# Designing a minibinder for an Amborella F-box protein

The target is an F-box domain-containing protein from Amborella trichopoda.

Target sequence: MVAKCKQPFDCLPDEIIAQIMANSPSFEVFSVLKNTCKRFKGLSDDFLVLRRISKEVVVQSLWQEKKNKPISYLKRCADAGNPNAQYLMGMVITISLNFI

Starting binder sequence: DLQEEFDQIEINFRQGGDPKALIKKSKKLIIKAMKELIEKEKEKKEKEKKGESGKEIKKLEREISMLNFMIIMLLIMLILSIEELKELEAAAQ

Backbone model:
């Protein structure tokens, strides 16, 4: 008898894991999933995940980006169609004009 | 020191601090950071024009990058604090 899965998620397709990550109810849950293994960390950059993560997850993920990358991360989410990221990018641009 | 002021705003924001205070402090620090950014970019341009010191130019590039990061994150905290204030004012009616 051969075990098909040695870890809880080994048998799940990447698409299902991405759906689980995209539907994280909080950043704490998203972060735990993201840091589970290299497979999950890679999937956190999947198009579906970037498109559907909540405003909380988008904002909190910006704090974890390395220097000079918060605009790049926000843009990747916006390009995937994330409405929260699209809103934040628009507001950053609009409000920054008030300081020029 | 801009970094110390930024760190204090970040801590207060993450702890759910008073949005009126966060708006005021974020606006003030954005202005200070933008002024510093302008001066650093001017200094970099002058050093590039008069002579090439790779170490000094790279130091200025790192400082400019940090200032850009601070300004972006301050703008995001300002936006979210304005939204929080609007929610609190709506609930008070």
């Amino acid at each position: 008898m051969v075990a098909k899965c040695k870890q809880p998620f080994d048998c799940l397709p990447d698409e299902i894991i991405a759906q689980i990550m995209a539907n994280s109810p909080s950043f704490e849950v998203f972060s735990v999933l993201k840091n589970t293994c290299k497979r999950f960390k890679g999937l956190s950059d999947d198009f579906l995940v970037l498109r559907r993560i909540s405003k909380e997850v988008v904002v909190q993920s910006l704090w974890q980006e390395k220097k000079n990358k918060p605009i790049s991360y926000l843009k990747r989410c916006a390009d995937a169609g994330n409405p929260n990221a699209q809103y934040l990018m628009g507001m950053v641009i609009t409000i920054s004009l008030n300081f020029i | 020191d801009l970094q110390e002021e930024f760190d204090q705003i970040e801590i207060n924001f993450r702890q759910g601090g008073d949005p009126k205070a966060l708006i005021k402090k974020s606006k003030k620090l954005i202005i200070k950071a933008m002024k510093e950014l302008i001066e650093k970019e001017k200094e970099k341009k002058e050093k590039e024009k008069k002579g090439e010191s790779g170490k000094e130019i790279k130091k200025l590039e790192r400082e400019i990058s940090m200032l850009n990061f601070m300004i972006i994150m301050l703008l995001i905290m300002l936006i979210l604090s304005i939204e929080e204030l609007k929610e609190l004012e709506a609930a008070a009616q």

All structures and binding outcomes here are computational predictions, and none has been measured.

Mutant 1. The binder takes L78G, L80F and E83R, and is predicted to bind far less strongly than the starting design. All three positions lie on its third helix, where L78 rests against target F99, L80 meets target V59, and E83 forms a salt bridge with target K55 and a hydrogen bond to target Y87. The mutant has no reliable placement on the target, so its contacts are unknown. Any of the changes could hurt: glycine removes a side chain and tends to loosen helices, phenylalanine adds bulk, and arginine brings a positive charge toward a lysine.

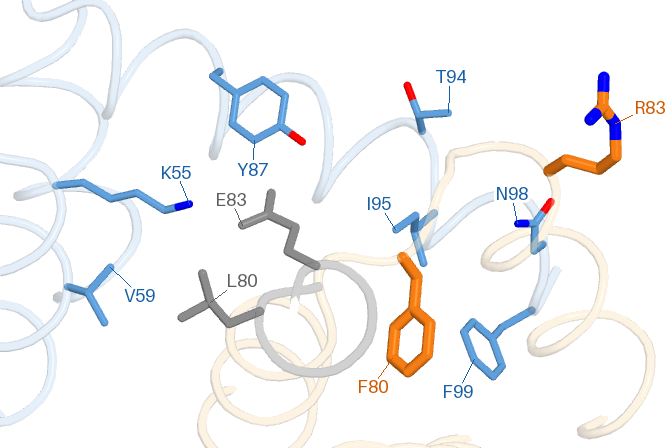
L80F and E83R laid onto the starting pose near target K55, V59 and Y87, with old side chains in gray, new ones in orange and target residues in blue. In every panel, a dashed line is a polar contact in that particular model; only those that persist from model to model count as bonds in the text.

Mutant 2. After L75M, M77I and L78G, predicted binding deteriorates sharply. In the starting design, binder L75 lies across target V92, I95, S96 and F99, while binder M77 meets target W63 and binder L78 meets target F99. No convincing complex emerges for the mutant. The first two substitutions keep hydrophobic side chains, which makes the recurring glycine a natural suspect, but its effect cannot be separated from theirs.

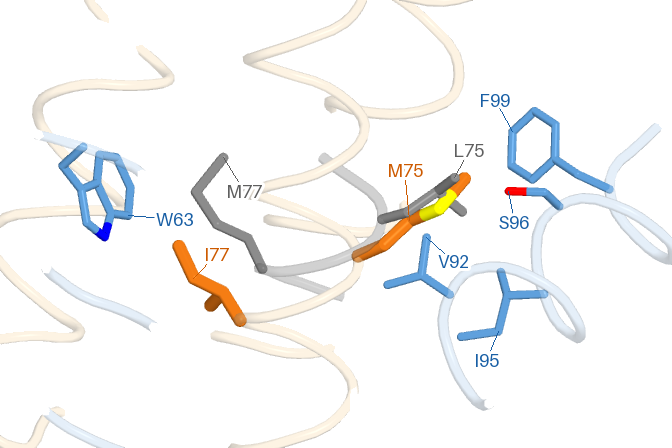
L75M and M77I beside target W63, V92, I95, S96 and F99.

Mutant 3. With E10W, S65V and M77T in the binder, the modelled complex appears far less stable than the starting one. Binder E10, on the first helix, and M77, on the third, both lie against target W63 beforehand, while binder S65 only grazes target N68. The mutant's position is too uncertain to read contacts from. A bulky tryptophan may crowd the target's own, and a short, polar threonine may fail to cover the ring as methionine does.

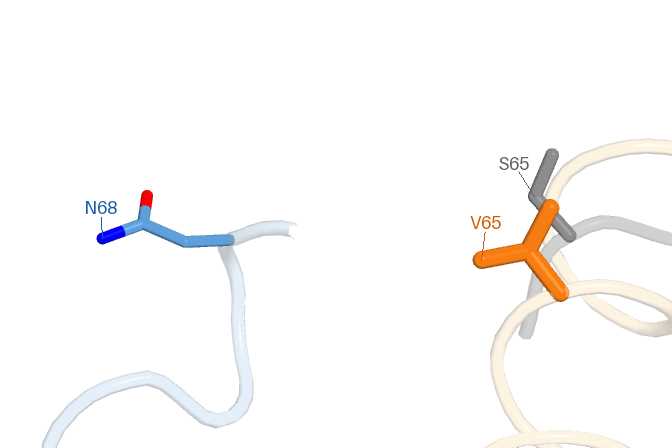
S65V next to target N68.

Mutant 4. Given I30V, L75V and I79Y, the binder is expected to bind much less readily. Originally, I30 on its second helix touches target F99, and its L75 and I79 together cover target M91, V92, I95, S96 and F99. The mutant finds no dependable fit. The valines shorten the reach toward this largely oily stretch while tyrosine adds a ring with a polar tip, so both gaps and crowding are possible.

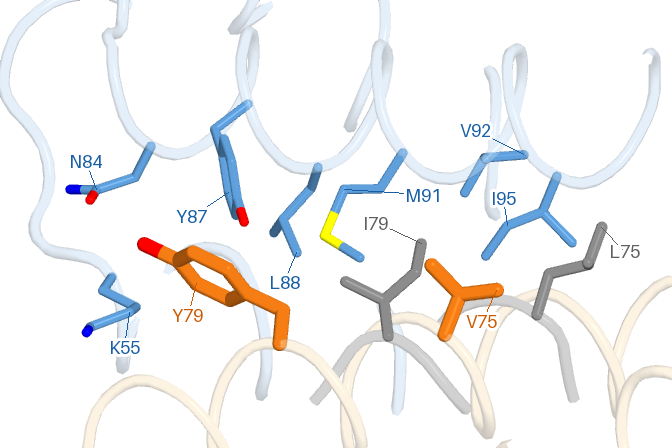
I79Y and L75V with target Y87, L88, M91, V92 and I95.

Mutant 5. The mutant combining S65H, M66E and E83M is predicted to bind far less strongly than the starting design. Before the change, binder S65 brushes target N68, binder M66 leans on target K67, and binder E83 pairs with target K55 and Y87. The new arrangement is unresolved, but methionine at 83 cannot form that salt bridge. A glutamate near target K67 might look attractive, yet any benefit is too small to save this combination.

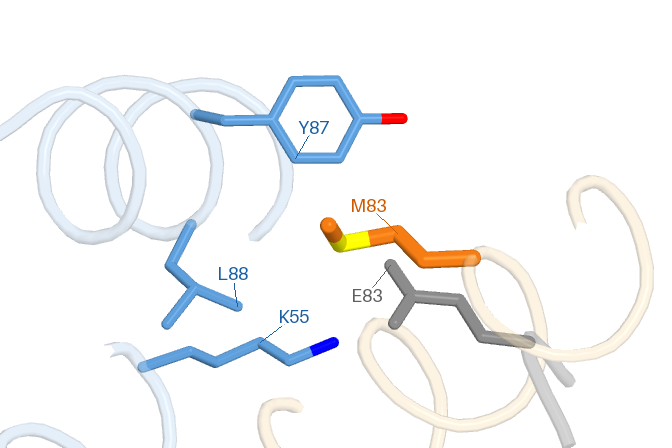
E83M with target K55, Y87 and L88.

Mutant 6. After L80R alone, computed binding falls steeply, and the starting design remains the best design so far. Binder L80 makes a hydrophobic contact with target V59, whereas the arginine mutant cannot be placed with confidence. Here the loss belongs to a single substitution. A long, charged side chain probably suits this nonpolar spot poorly, and nearby target K55 may repel it too.

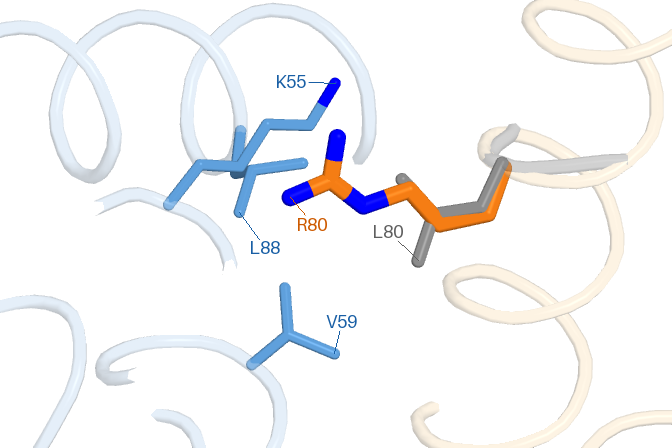
L80R laid onto the starting pose, near target K55, V59 and L88.

Mutant 7. With I72F in the binder, the modelled complex appears far more stable than the starting one. On the third helix, isoleucine reaches only target I71. Phenylalanine keeps that contact and extends to target L62, P70, L74 and V92. Elsewhere, binder K27 now meets target F99 and binder I76 meets target L62. The ring seems to fill a hydrophobic hollow between target helices that isoleucine leaves partly empty. I72F is carried forward, and this mutant becomes the best design so far.

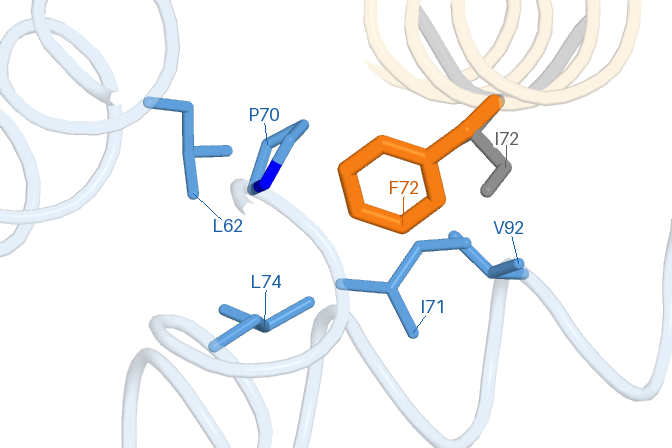
I72F among target L62, P70, I71, L74 and V92.

Mutant 8. Given F72M, the binder is expected to bind less readily than the best design so far. Methionine retains the contacts with target I71 and V92 but gives up those with L62, P70 and L74. Isoleucine, methionine and phenylalanine are all hydrophobic, so oiliness alone does not account for their differences. The site appears to reward the breadth and rigidity of a ring, and F72 stays.

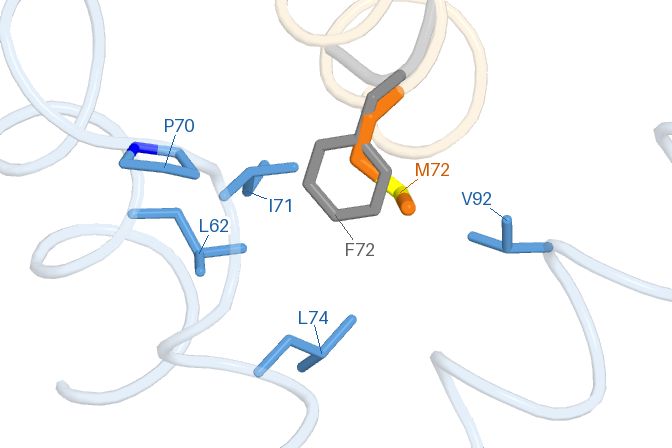
F72M among target L62, P70, I71, L74 and V92.

Mutant 9. The L75F mutant is predicted to bind less strongly than the best design so far. In that design, binder L75 touches target V92 and S96. Phenylalanine keeps both and adds target I95 and F99, but binder L78 loses its own contact with F99. The ring may be gaining ground at its neighbour's expense, a reminder that a wider reach at one position need not improve the whole interface. Leucine is kept.

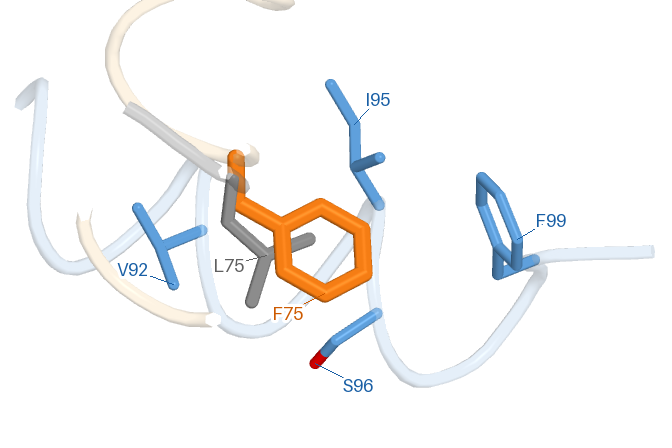
L75F with target V92, I95, S96 and F99.

Mutant 10. After K27L, M66K and L78S, predicted binding becomes much weaker. In the best design so far, binder K27 and L78 both flank target F99, while binder M66 has no lasting contact. The mutant yields no trustworthy bound structure. Serine at 78 plausibly uncovers part of the target's ring, as glycine might in mutants 1 and 2, though other substitutions come along in every case.

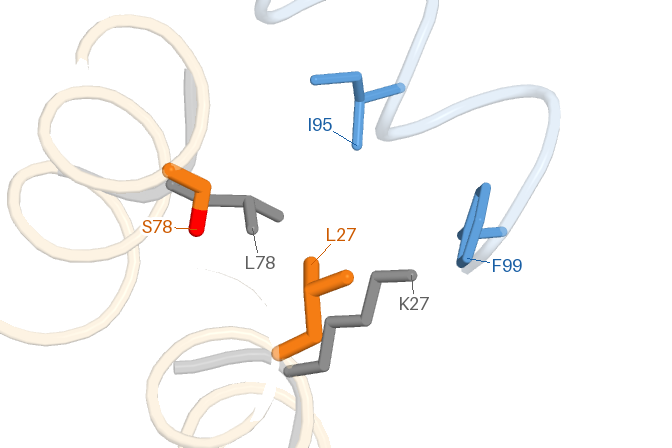
K27L and L78S near target I95 and F99.

Mutant 11. With R14K, I38R and F69Y in the binder, the modelled complex appears more stable than that of the best design so far. On the first helix, lysine at 14 lies against target W63 as arginine did. On the second, R38 skims target F99, where isoleucine had no consistent partner. On the third, Y69 keeps the contact with target P70 and loses the one with K67. These small shifts do not explain the gain, and no single substitution can claim it. All three join I72F in the new best design so far.

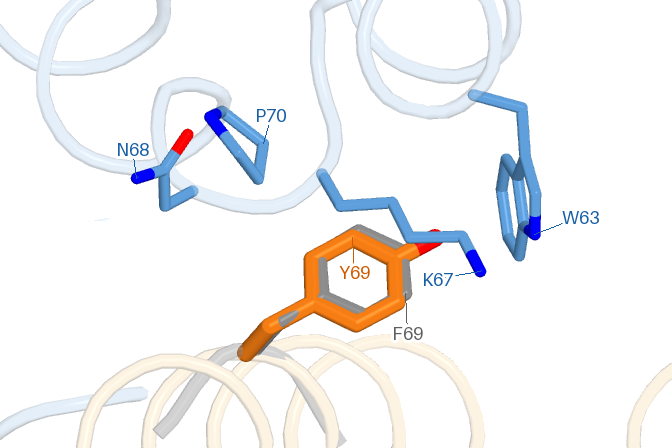
F69Y with target W63, K67, N68 and P70.

Mutant 12. Given I31K, M34F and K86A, the binder is expected to bind about as well as before. Its second-helix positions 31 and 34 touch target F99 both before and after, position 86 makes no regular contact in either form, and binder L75 picks up target I95. This side of F99 seems tolerant, perhaps because the hydrocarbon stem of lysine can stand in for isoleucine. Gains and losses could also be cancelling. The substitutions are not kept.

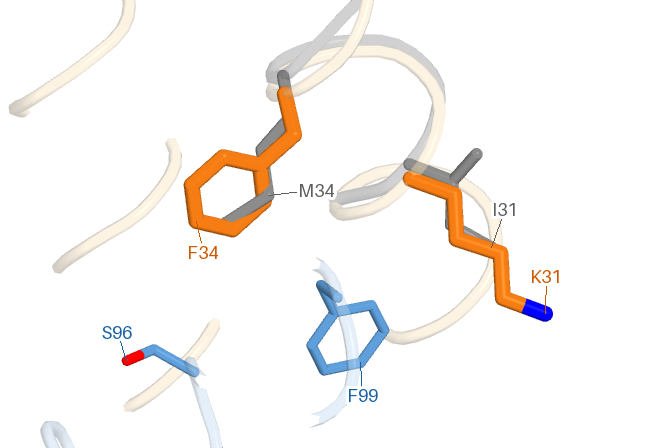
M34F and I31K near target S96 and F99.

Mutant 13. The mutant with K27G, F72L and I76L is predicted to bind far less strongly than the best design so far. There, binder K27 meets target F99, binder F72 sits among target P70, I71, L74 and V92, and binder I76 spans target L62 and V92. The mutant's contacts cannot be assigned reliably. A penalty for losing the ring at 72 would agree with mutant 8, while a glycine in the second helix and altered branching at 76 may add to it.

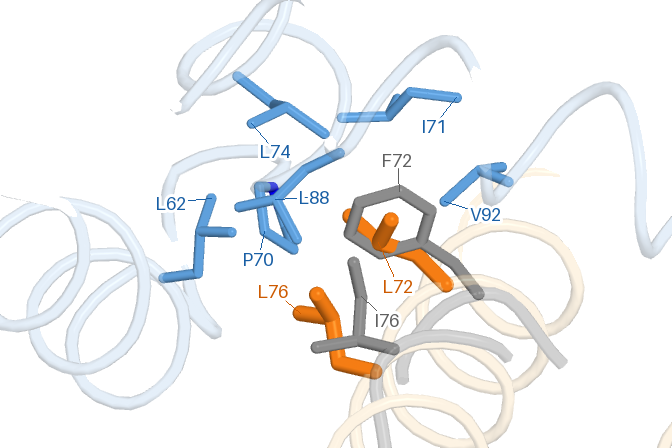
F72L and I76L with target L62, P70, I71, L74, L88 and V92.

Mutant 14. After K27L alone, computed binding deteriorates. Lysine lies against target F99, but leucine hardly reaches it. Binder L78 also loses F99, and binder L75 trades target S96 for I95. The length of lysine may matter more here than the greater hydrophobicity of leucine, and K27 stays. The drop is smaller than in mutant 10, which suggests that the other substitutions there contribute, although the parent designs differ.

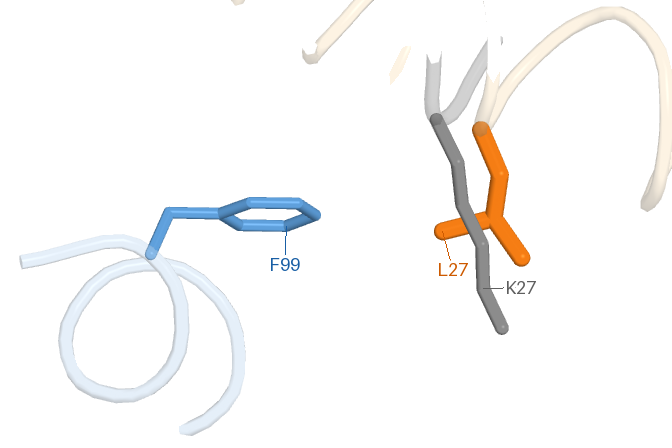
K27L next to target F99.

Mutant 15. With I30V, L80N and E83W in the binder, the modelled complex appears much less stable than that of the best design so far. The original side chains contact target F99, V59, and the K55 and Y87 pair, respectively. No clear binding mode is found for the mutant. One likely problem is reversed chemistry: a polar amide replaces a leucine that faces valine, and a large uncharged ring replaces a glutamate that faces lysine.

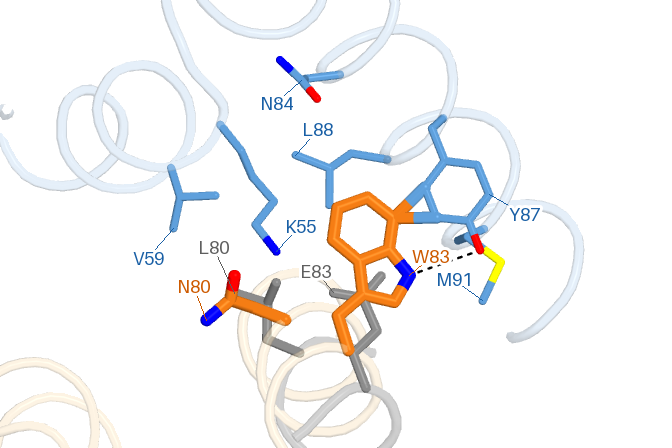
E83W and L80N with target K55, V59, Y87 and L88.

Mutant 16. Given I31S, M73I and E83T, the binder is expected to bind far less readily. Serine at 31 keeps only a glancing contact with target F99. Isoleucine at 73 holds target W63 and P70 but misses L62, which methionine reaches. Threonine at 83 just brushes target K55, with neither the salt bridge nor the hydrogen bond to target Y87. Each replacement has a shorter reach, so the loss may be spread across the interface.

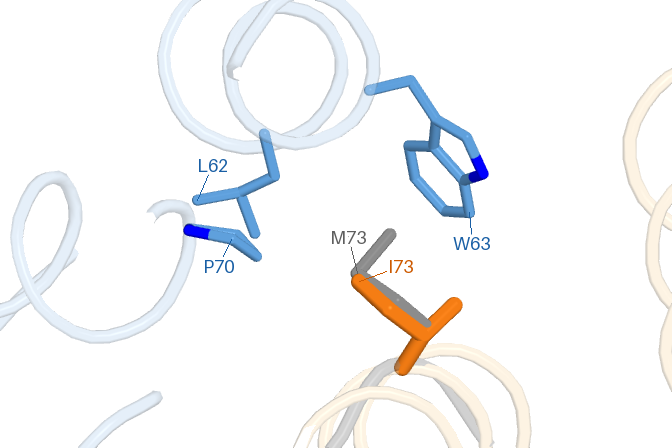
M73I with target L62, W63 and P70.

Mutant 17. The mutant with R38E, I79F and E83Q is predicted to bind far less strongly than the best design so far. Binder position 38 loses its faint touch on target F99. Phenylalanine at 79 keeps target M91 and I95 and gains Y87 and L88, but lets go of V92. Binder I76 and L78 add contacts with target L88 and I95, respectively. Glutamine at 83, however, loses the salt bridge to target K55 and only grazes Y87. It is close to glutamate in size, which points to the missing charge, though the other substitutions may share the blame.

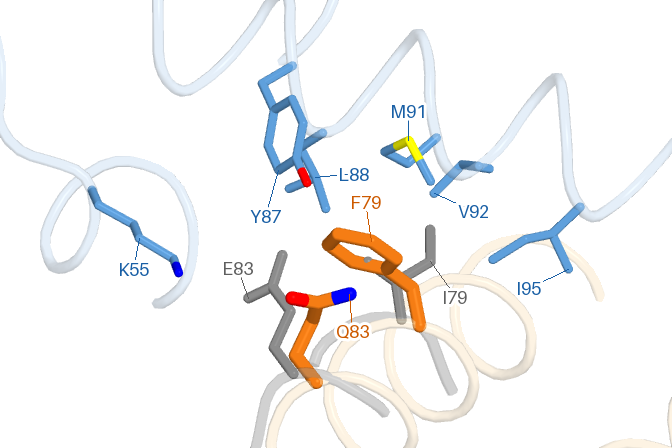
I79F and E83Q with target K55, Y87, L88, M91, V92 and I95.

The best design overall is mutant 11, which carries R14K, I38R, F69Y and I72F and is predicted to bind far better than the starting design, with a confidently modelled interface.

Final binder sequence: DLQEEFDQIEINFKQGGDPKALIKKSKKLIIKAMKELREKEKEKKEKEKKGESGKEIKKLEREISMLNYMIFMLLIMLILSIEELKELEAAAQ

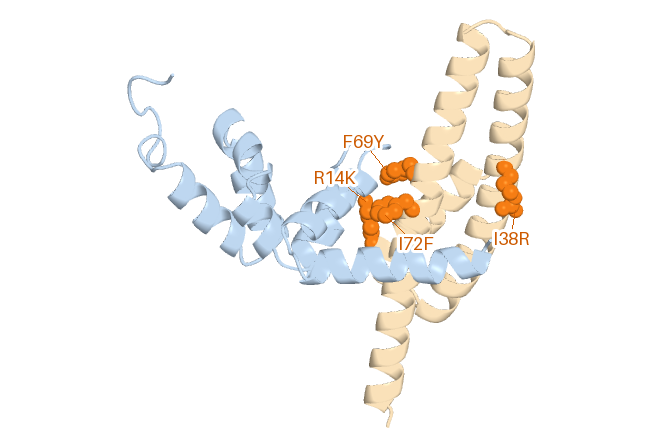
The whole final complex, with the target in pale blue, the binder in pale orange and the side chains changed by R14K, I38R, F69Y and I72F as orange spheres.

The predictions favor a binder whose third helix presents a closely fitted hydrophobic face. The clearest preference is phenylalanine at 72, against target P70, I71, L74 and V92, where it outperforms both isoleucine and methionine. Leucine is preferred to phenylalanine at binder position 75, and to arginine at position 80, opposite target V59. Binder M73, I76 and I79 fill out this face, and E83 adds a negative charge that pairs with target K55 and accepts a hydrogen bond from Y87. Every mutant that replaces E83 fares far worse, though each has other changes too.

The favored design also surrounds two aromatic residues of the target. Target W63 is met by binder E10, F13, K14, M73 and M77, and target F99 by binder K27, I30, I31, M34, L75 and L78. Lysine does better than leucine at 27, while 31 and 34 appear to allow some variety. Binder K14, R38 and Y69 are supported only as a set. The predictions argue against a positive charge at 80 and the loss of the ring at 72, and more tentatively against very small residues at 78, aromatic rings at 79 and the removal of the acid at 83.